Side-chain swaps in a nanobody against a BrnT family toxin

The target was a BrnT family toxin from an Elusimicrobiota bacterium.

Target sequence: MKLLEIVWPQEIAEKVERKHGLSVIEVEEACADPCCHLRKAWQGRYRLLGRSQAGRYILIVFEHAGRGTIRIITARAMDERERDLYWRHAQ

Starting nanobody, numbered sequentially along the chain: QVKLQESGGGLVQPGESLTLSCAVSVRSARILDMGWYRQAPGKQREMVASILDDGETDYLDSVKGRFTVSRDNTKNTVKLQMNSLKPEDTAIYYCNALIHIGGLFPSYWGQGTQVTVSS

Computed backbone of the complex, before any changes:
Amino acid sequence: MKLLEIVWPQEIAEKVERKHGLSVIEVEEACADPCCHLRKAWQGRYRLLGRSQAGRYILIVFEHAGRGTIRIITARAMDERERDLYWRHAQ
Amino acid sequence: QVKLQESGGGLVQPGESLTLSCAVSVRSARILDMGWYRQAPGKQREMVASILDDGETDYLDSVKGRFTVSRDNTKNTVKLQMNSLKPEDTAIYYCNALIHIGGLFPSYWGQGTQVTVSS
């Protein structure tokens, strides 16, 4: 399978860093978390619960952009309920 | 390589039941979401039912109460139990799987199985 990419709309990467203090690198690390947990979101989107390599708890909302490419809609730190959910599935 | 194989379609009368099954062959990758979509002639493809690896389900409103999705994580199979079938359920039904590979989330489709409910 050919590896595909993560698409960041320019304004989204800037907003996520400004409002939530999350870098693109940290969010992409969370996407690669082998213990990540996926939940459904609105309009065919997904919520991803993942951890950065430094251990930050990150919630990512993304959608498919075709051919396995994903587009980031938003990202933020997990709340306590989301962290609890993450750990229930991180085995 | 990921392979999806559907089975269970057919021709039935209104009010009857069918069970669709889909087996997903994948090596060393997690299957995060599995589900069923359908497309009738002249209509857009629509999600019918899906089920995450932890059992969370989602259904098209018009099939709630009649259809039940389930999965077996040891066999990587997803099933759709379709009860009280109606002529408007006639469509090609496609299996779909969302896979987690190296930080990416590709999805794969089966070839489809025909379900026909006679009028």

All structures and changes in binding described here were computed, and none was checked by experiment.

1. The first variant was Asp33Asn+Leu104Ile. The binder's Asp33, in CDR1, made a salt bridge to target Lys40 and lay against target Tyr46, with a hydrogen bond to it. Leu104, in CDR3, rested on target Glu5. In the prediction, the change seemed to hurt badly, and the starting design remained the parent sequence. The variant could not be placed reliably on the target, so contacts could not show which swap was responsible.

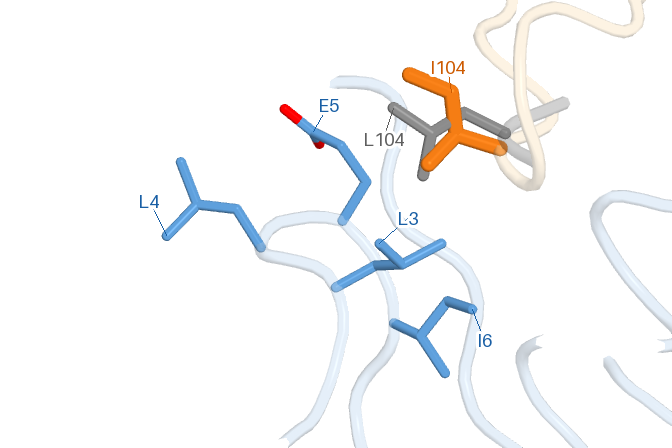
Leu104Ile beside target Leu4, Glu5 and Ile6, with the old side chain in gray, the new one in orange and target residues in blue. In every panel, a dashed line is a polar contact in that particular model; the description keeps to bonds found in a majority of the models.

2. Leu52Val+Leu104Thr shortened the CDR2 leucine that lay along target Leu38, Arg39 and Lys40, and the CDR3 leucine on target Glu5. The pair looked about neutral for predicted binding and was not kept. Val52 only grazed target Leu38 and Arg39, while Thr104 brushed target Glu5, Gly68 and Ile70. The binder's Asp33 left target Tyr46 and its Ser50 lost a hydrogen bond to target Lys40, but its Leu98 reached target Leu38. Either that gain compensated, or the lost contacts had been worth little.

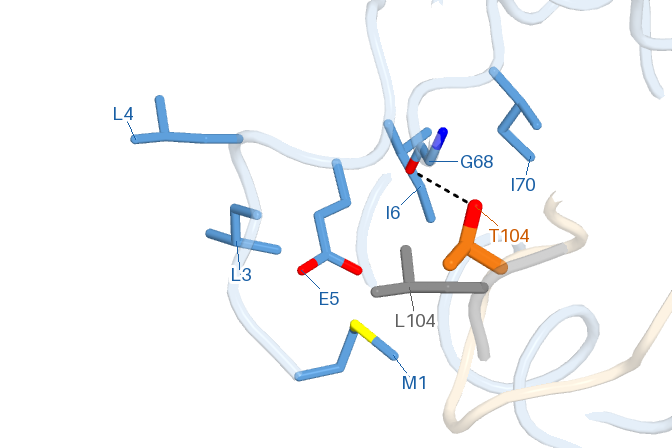
Leu104Thr with target Glu5, Gly68 and Ile70.

3. Leu52Phe+Glu56Tyr put aromatic rings into CDR2, where Leu52 covered target Leu38, Arg39 and Lys40 and Glu56 formed a salt bridge with that arginine. Predicted engagement of the target intensified, and this variant became the parent sequence. Phe52 kept the leucine's partners, and Tyr56 lay against target Arg39. Binder Tyr37, in the framework, replaced Ser50 in hydrogen bonding to target Lys40. Binder Leu104 gained target Gly68 and Thr69, while binder Asp33 lost target Tyr46. Flat rings plausibly suited the long arginine and lysine side chains, though neither swap could be credited alone.

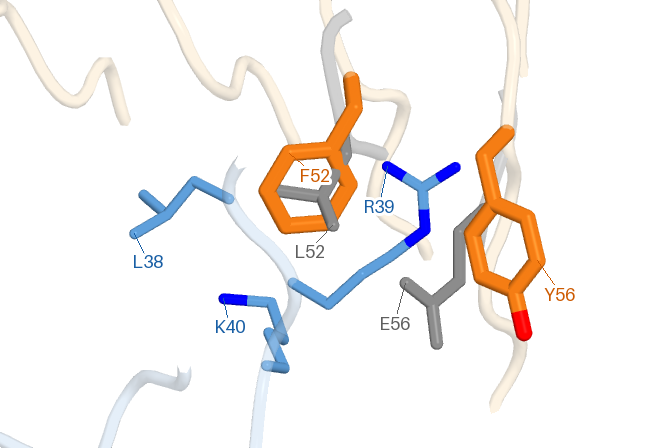
Leu52Phe+Glu56Tyr with target Leu38, Arg39 and Lys40.

4. Arg30Ser+Phe105Tyr altered CDR1 and CDR3. The binder's Arg30 hydrogen bonded to target His89 and to the backbone of target Pro34 and Cys36. Its Phe105 sat among target Cys31, Leu48, Phe62 and Ile70, with a main-chain hydrogen bond to target Gly68. The change seemed to do great harm to modelled binding and was dropped. No dependable complex emerged. Serine probably could not span the distance arginine had, and tyrosine may have brought a hydroxyl into a greasy site, so either could have been the cause.

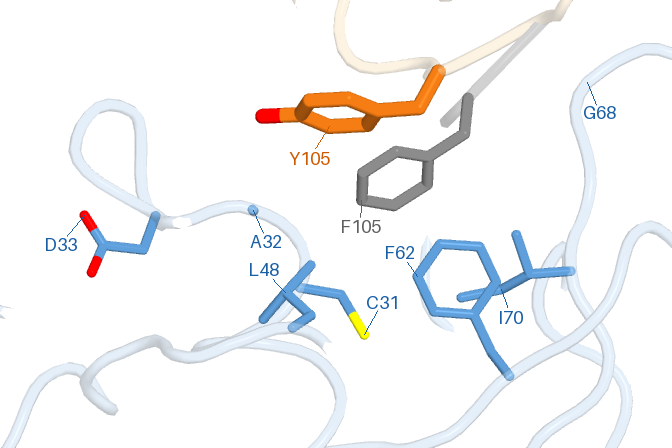
Phe105Tyr overlaid on the parent's pose, with target Cys31, Leu48, Phe62 and Ile70.

5. Leu104Asp put a charge on the CDR3 residue that now leaned on target Gly68 and Thr69. This single swap looked very damaging to predicted binding, and the parent sequence stood. The variant's position on the target was too uncertain for contacts to be read. A carboxylate is costly to strip of water, which may have made it a poor replacement for leucine against this surface.

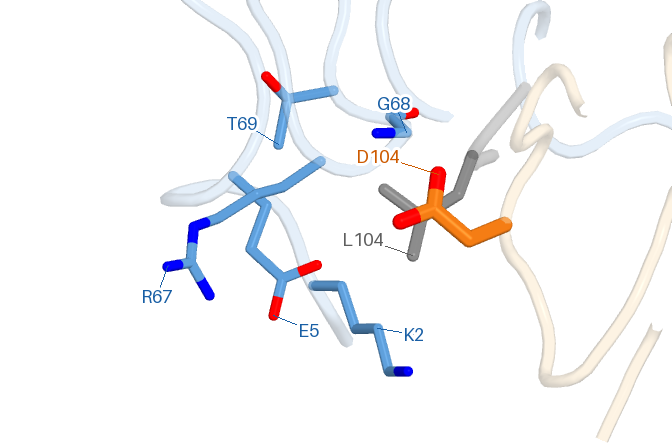
Leu104Asp superimposed on the parent's pose, near target Glu5, Arg67, Gly68 and Thr69.

6. Next came Asp54Leu+His100Tyr. In CDR2, Asp54 formed a salt bridge with target Arg39 and touched target His89, and in CDR3, His100 hydrogen bonded to the backbone of target Cys31. Computed engagement waned sharply, and neither swap was carried forward. There was no trustworthy placement to inspect. Loss of the charge pair could have mattered, as could a ring too long to reproduce the histidine's hydrogen bond.

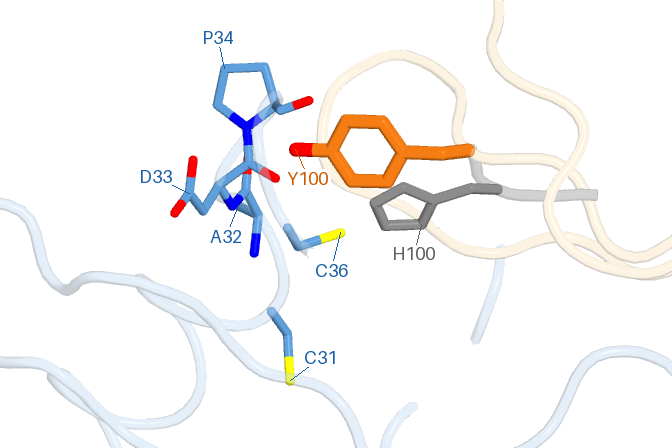
His100Tyr with target Cys31, Ala32, Pro34 and Cys36.

7. Asp33Asn was then made alone, neutralizing the CDR1 residue that paired with target Lys40. The change seemed to help predicted binding, and it entered the parent sequence. Asn33 only skimmed the lysine, which picked up a contact from binder Asp58. Perhaps the salt bridge had not repaid the cost of partly burying a charge, particularly with another aspartate nearby. This also made Leu104Ile the likelier culprit in the first variant, although the background had since changed.

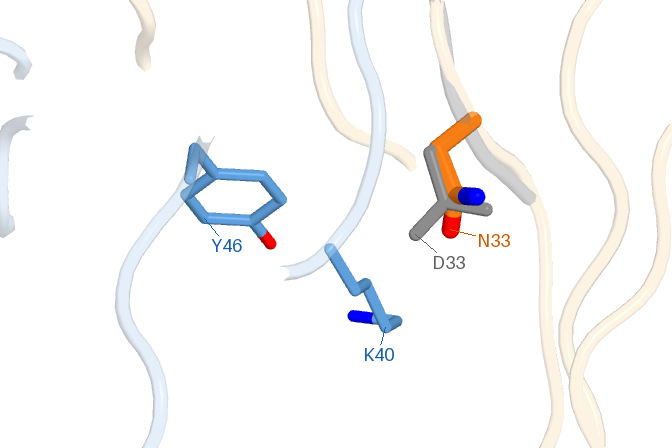
Asp33Asn with target Lys40 and Tyr46.

8. Leu98Ile+Phe105Pro fell within CDR3. Leu98 touched target Tyr46, while Phe105 lay on target Leu48, Phe62 and Ile70 and shared a main-chain hydrogen bond with target Gly68. The pair looked helpful to modelled binding and gave the new parent sequence. Ile98 reached target Leu38, Tyr46 and His64. Pro105 stayed on target Leu48 and Phe62, its backbone now bonded to target His64. The loop left target Gly68 and Thr69, and its Leu104 settled among target Ile6, Cys31, Phe62, Ile70 and Ile72. Binder Met47, Phe52 and His100 also gained target Lys40, Tyr46 and Ala32, respectively. The benefit probably came from reseating the loop with leucine in a hydrophobic pocket, though the swaps were not tested separately.

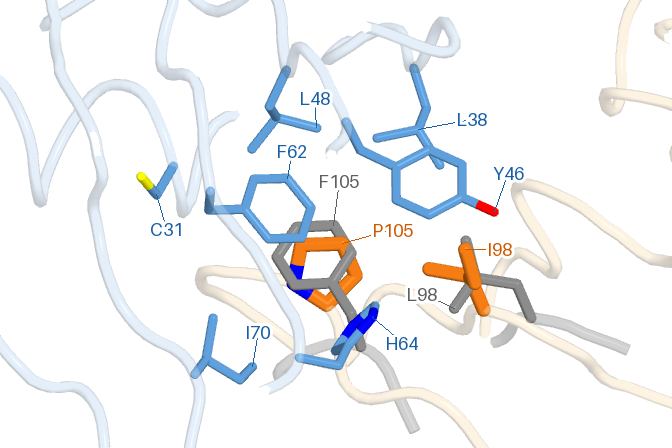
Leu98Ile+Phe105Pro with target Leu38, Tyr46, Leu48, Phe62 and His64.

9. Leu32Val+Leu104Val trimmed the CDR1 leucine on target Leu38 and the CDR3 leucine in that pocket. Predicted engagement fell steeply, so both leucines stayed. Val32 still met target Leu38, but Val104 held only target Ile6 and Ile70. Binder Phe52 lost target Tyr46, and binder His100 lost target Cys36 while gaining a hydrogen bond to the backbone of the target's Asp33. Valine was probably too short to fill the pocket, though Val32 may have contributed. The similarly short threonine had been tolerated at 104 when that position lay outside the pocket.

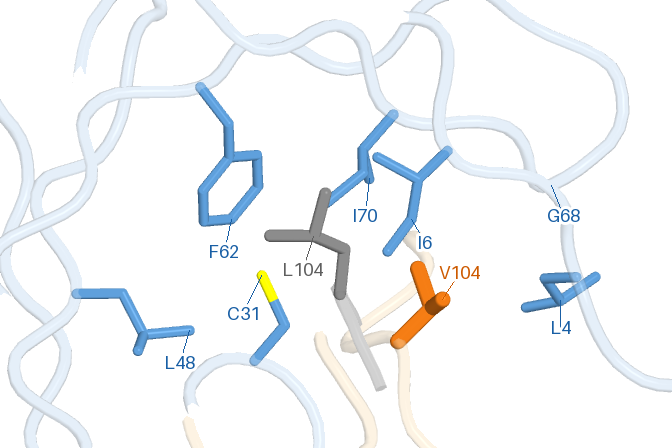
Leu104Val with target Ile6, Cys31, Phe62 and Ile70.

10. Pro105Tyr replaced the CDR3 proline that rested on target Leu48 and Phe62 and bonded through its backbone to target His64. The change seemed to hurt computed binding severely, and proline was retained. The modelling gave no reliable arrangement of the two proteins. With binder Leu104 now tucked in next door, there may have been little room for a large ring with a polar tip, and the loop would also have lost proline's stiffness.

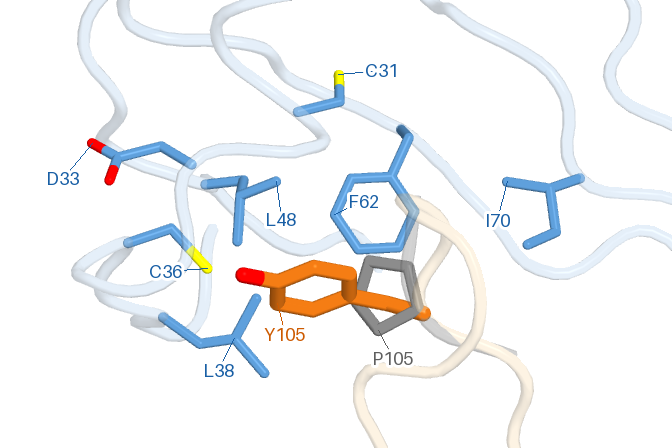
Pro105Tyr laid over the parent's pose, with target Cys31, Leu38, Leu48 and Phe62.

11. Gly102Leu+Gly103Trp added bulk to CDR3, where both glycines made only glancing contact with target Cys31 and Ala32. The swaps looked strongly harmful to predicted binding and were discarded. The variant found no convincing seat on the target. Glycine permits tight turns and close approach, so the new side chains may have distorted the loop or collided with the target helix carrying those residues.

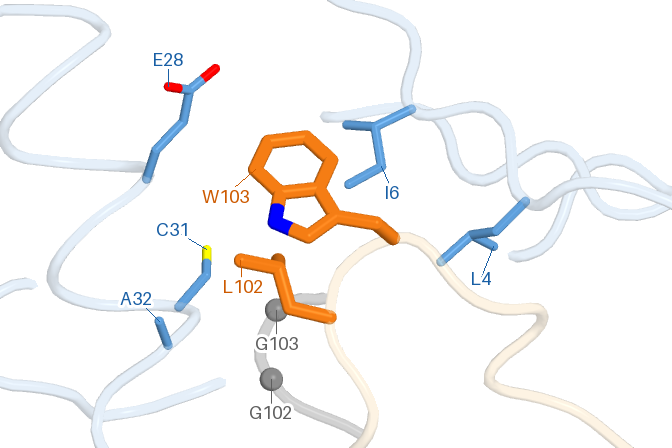
Gly102Leu+Gly103Trp overlaid on the parent's pose, near target Glu28, Cys31 and Ala32.

12. Tyr56Glu+Pro106Thr restored the original glutamate where the CDR2 tyrosine lay on target Arg39, and replaced the CDR3 proline on target Leu4. Modelled engagement weakened greatly, leaving the parent sequence in place. The nanobody shifted, and Glu56 touched target Lys40 and bonded to its backbone instead of recovering the old salt bridge. Thr106 still met target Leu4. In the framework, Tyr37 gained a hydrogen bond to target His64 and Met47 moved from target Lys40 to Gly44, while in CDR3 Leu104 lost target Phe62 and Ile70. Partial emptying of the pocket was a plausible cause, and either swap could have started it.

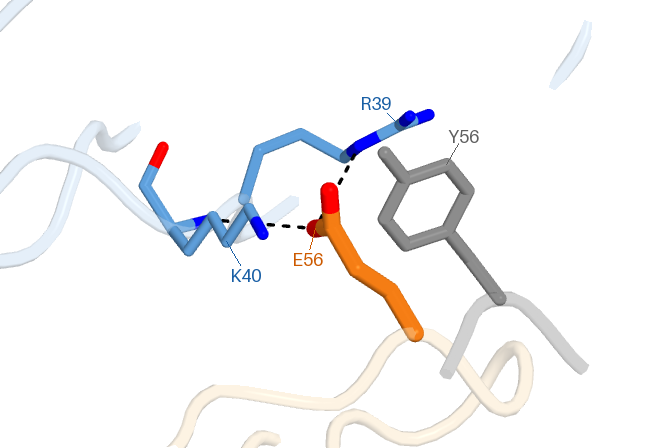
Tyr56Glu with target Arg39 and Lys40.

13. His100Leu removed the CDR3 imidazole that hydrogen bonded to the backbone of target Cys31 and lay against target Ala32 and Cys36. The change seemed to cost a great deal of predicted affinity and was not adopted. Leu100 touched target Pro34 instead, with no hydrogen bond. Binder Leu32 gained target Cys36, but binder Leu104 slid from target Cys31, Phe62 and Ile72 toward Leu4 and Glu5. The histidine had apparently pinned the loop in a way that a nonpolar side chain could not.

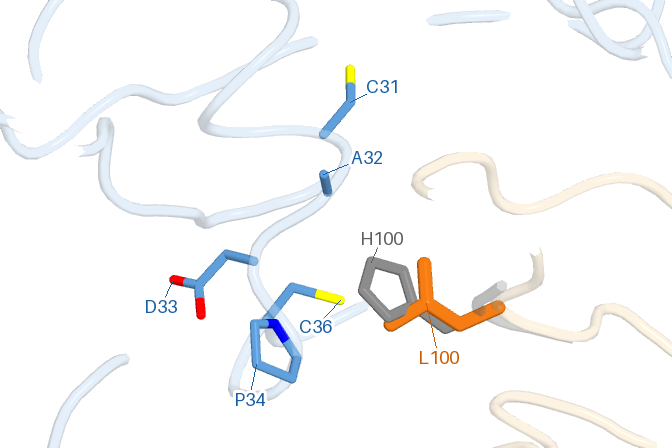
His100Leu with target Cys31, Ala32, Pro34 and Cys36.

14. Asn33Trp+Gly103Ile enlarged two lightly engaged binder residues. Asn33 in CDR1 now brushed target Leu38 and Tyr46, and Gly103 in CDR3 brushed target Cys31 and Ala32. The pair looked highly unfavorable for computed binding and was set aside. No well-defined complex was obtained. Crowding at either site was possible, and this was the second poor result involving a large side chain at 103.

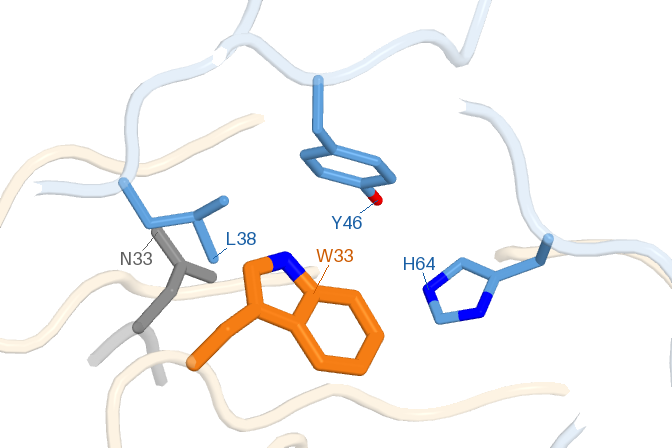
Asn33Trp with target Leu38, Tyr46 and His64.

15. Asn33Tyr changed only that CDR1 asparagine beside target Leu38 and Tyr46. Predicted engagement waned, though less drastically than in the previous variant, and asparagine stayed. Tyr33 lay against target Lys40, while binder Met47 and Asp58 both lost contact with it. The ring seemed to have displaced more useful partners of the lysine.

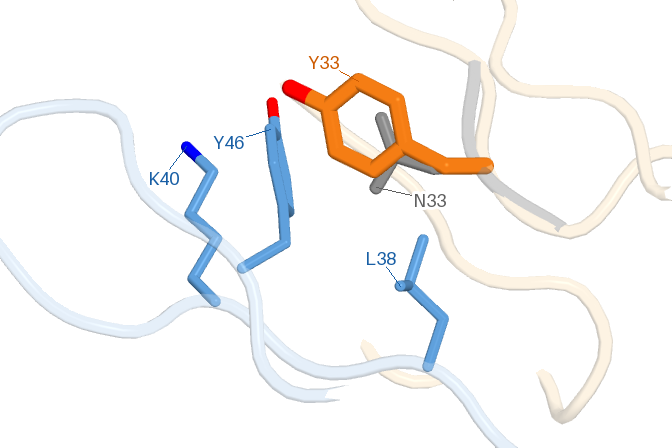
Asn33Tyr with target Leu38, Lys40 and Tyr46.

16. Phe52Leu+Leu104Ile kept both binder positions hydrophobic. Phe52 in CDR2 spanned target Leu38, Arg39, Lys40 and Tyr46, and Leu104 in CDR3 sat among target Ile6, Cys31, Phe62, Ile70 and Ile72. The change seemed to hurt modelled binding greatly, and the parent sequence was kept. The variant's placement was unreliable. Isoleucine at 104 had now appeared in two poor variants, suggesting that shape mattered as well as greasiness, but the missing ring at 52 could also have been responsible.

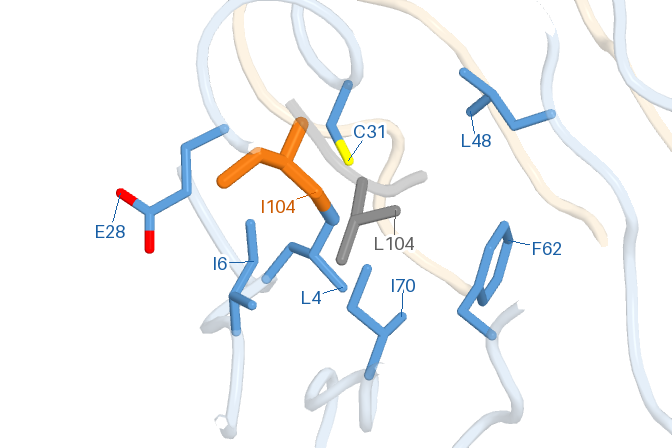
Leu104Ile with target Ile6, Cys31, Phe62 and Ile70.

17. Arg30Ile+Phe52Asp replaced the CDR1 arginine bonded to the backbone of target Pro34 and Cys36, and the CDR2 ring over target Leu38, Arg39, Lys40 and Tyr46. Computed engagement dropped far below that of the parent sequence, which was retained. No credible binding mode was found. Isoleucine could not supply the arginine's hydrogen bonds, and aspartate, despite the nearby positive charges, probably could not replace the ring's broad contact.

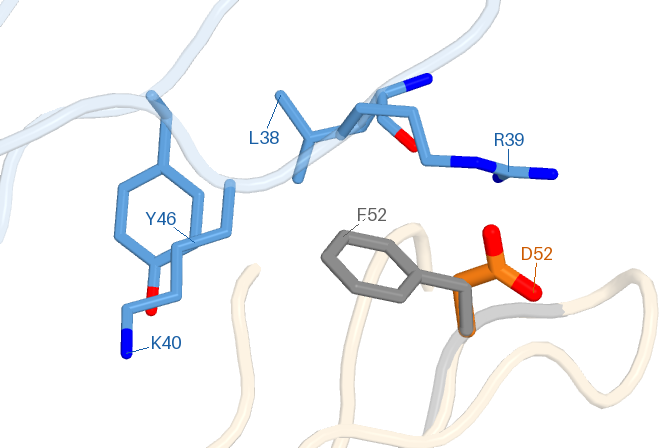
Phe52Asp superimposed on the parent's pose, with target Leu38, Arg39, Lys40 and Tyr46.

The best design overall was variant 8, which carried Asp33Asn+Leu52Phe+Glu56Tyr+Leu98Ile+Phe105Pro. It was predicted to bind far better than the starting nanobody, and its interface was modelled with confidence.

Final sequence: QVKLQESGGGLVQPGESLTLSCAVSVRSARILNMGWYRQAPGKQREMVASIFDDGYTDYLDSVKGRFTVSRDNTKNTVKLQMNSLKPEDTAIYYCNAIIHIGGLPPSYWGQGTQVTVSS

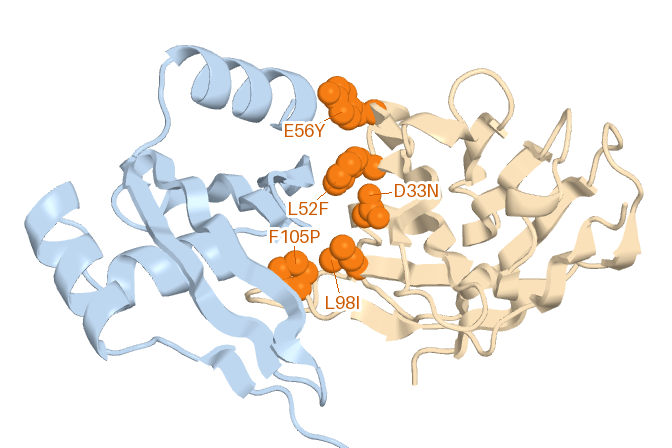
The whole final complex, with the target in pale blue, the binder in pale orange and the side chains that differ from the start as orange spheres.

The predictions favored a CDR3 fitted closely to the target's hydrophobic strands. That meant leucine at 104 in the pocket around target Ile6, Phe62 and Ile70, proline at 105 over target Leu48 and Phe62, and isoleucine at 98 against target Leu38, Tyr46 and His64. Histidine at 100 appeared to anchor the loop to the backbone of target Cys31. The binder's Gly102, Gly103 and Pro106 seemed best left alone, although they were only changed in pairs of swaps.

Along target Leu38, Arg39 and Lys40, the predictions favored aromatic rings at binder positions 52 and 56, taken together, and a small neutral amide at 33 that left the lysine accessible to binder Met47 and Asp58. The preferred design also kept its Arg30 bonded to the target backbone, its Leu32 on target Leu38 and its Asp54 paired with target Arg39.

Single swaps argued against aspartate at binder position 104, leucine at 100, and tyrosine at 33 or 105. Paired swaps argued, less directly, against bulk at the CDR3 glycines and against valine or isoleucine in the leucine's pocket. Overall, the predictions favored close fit over retaining every salt bridge, since the best design had given up those at binder positions 33 and 56.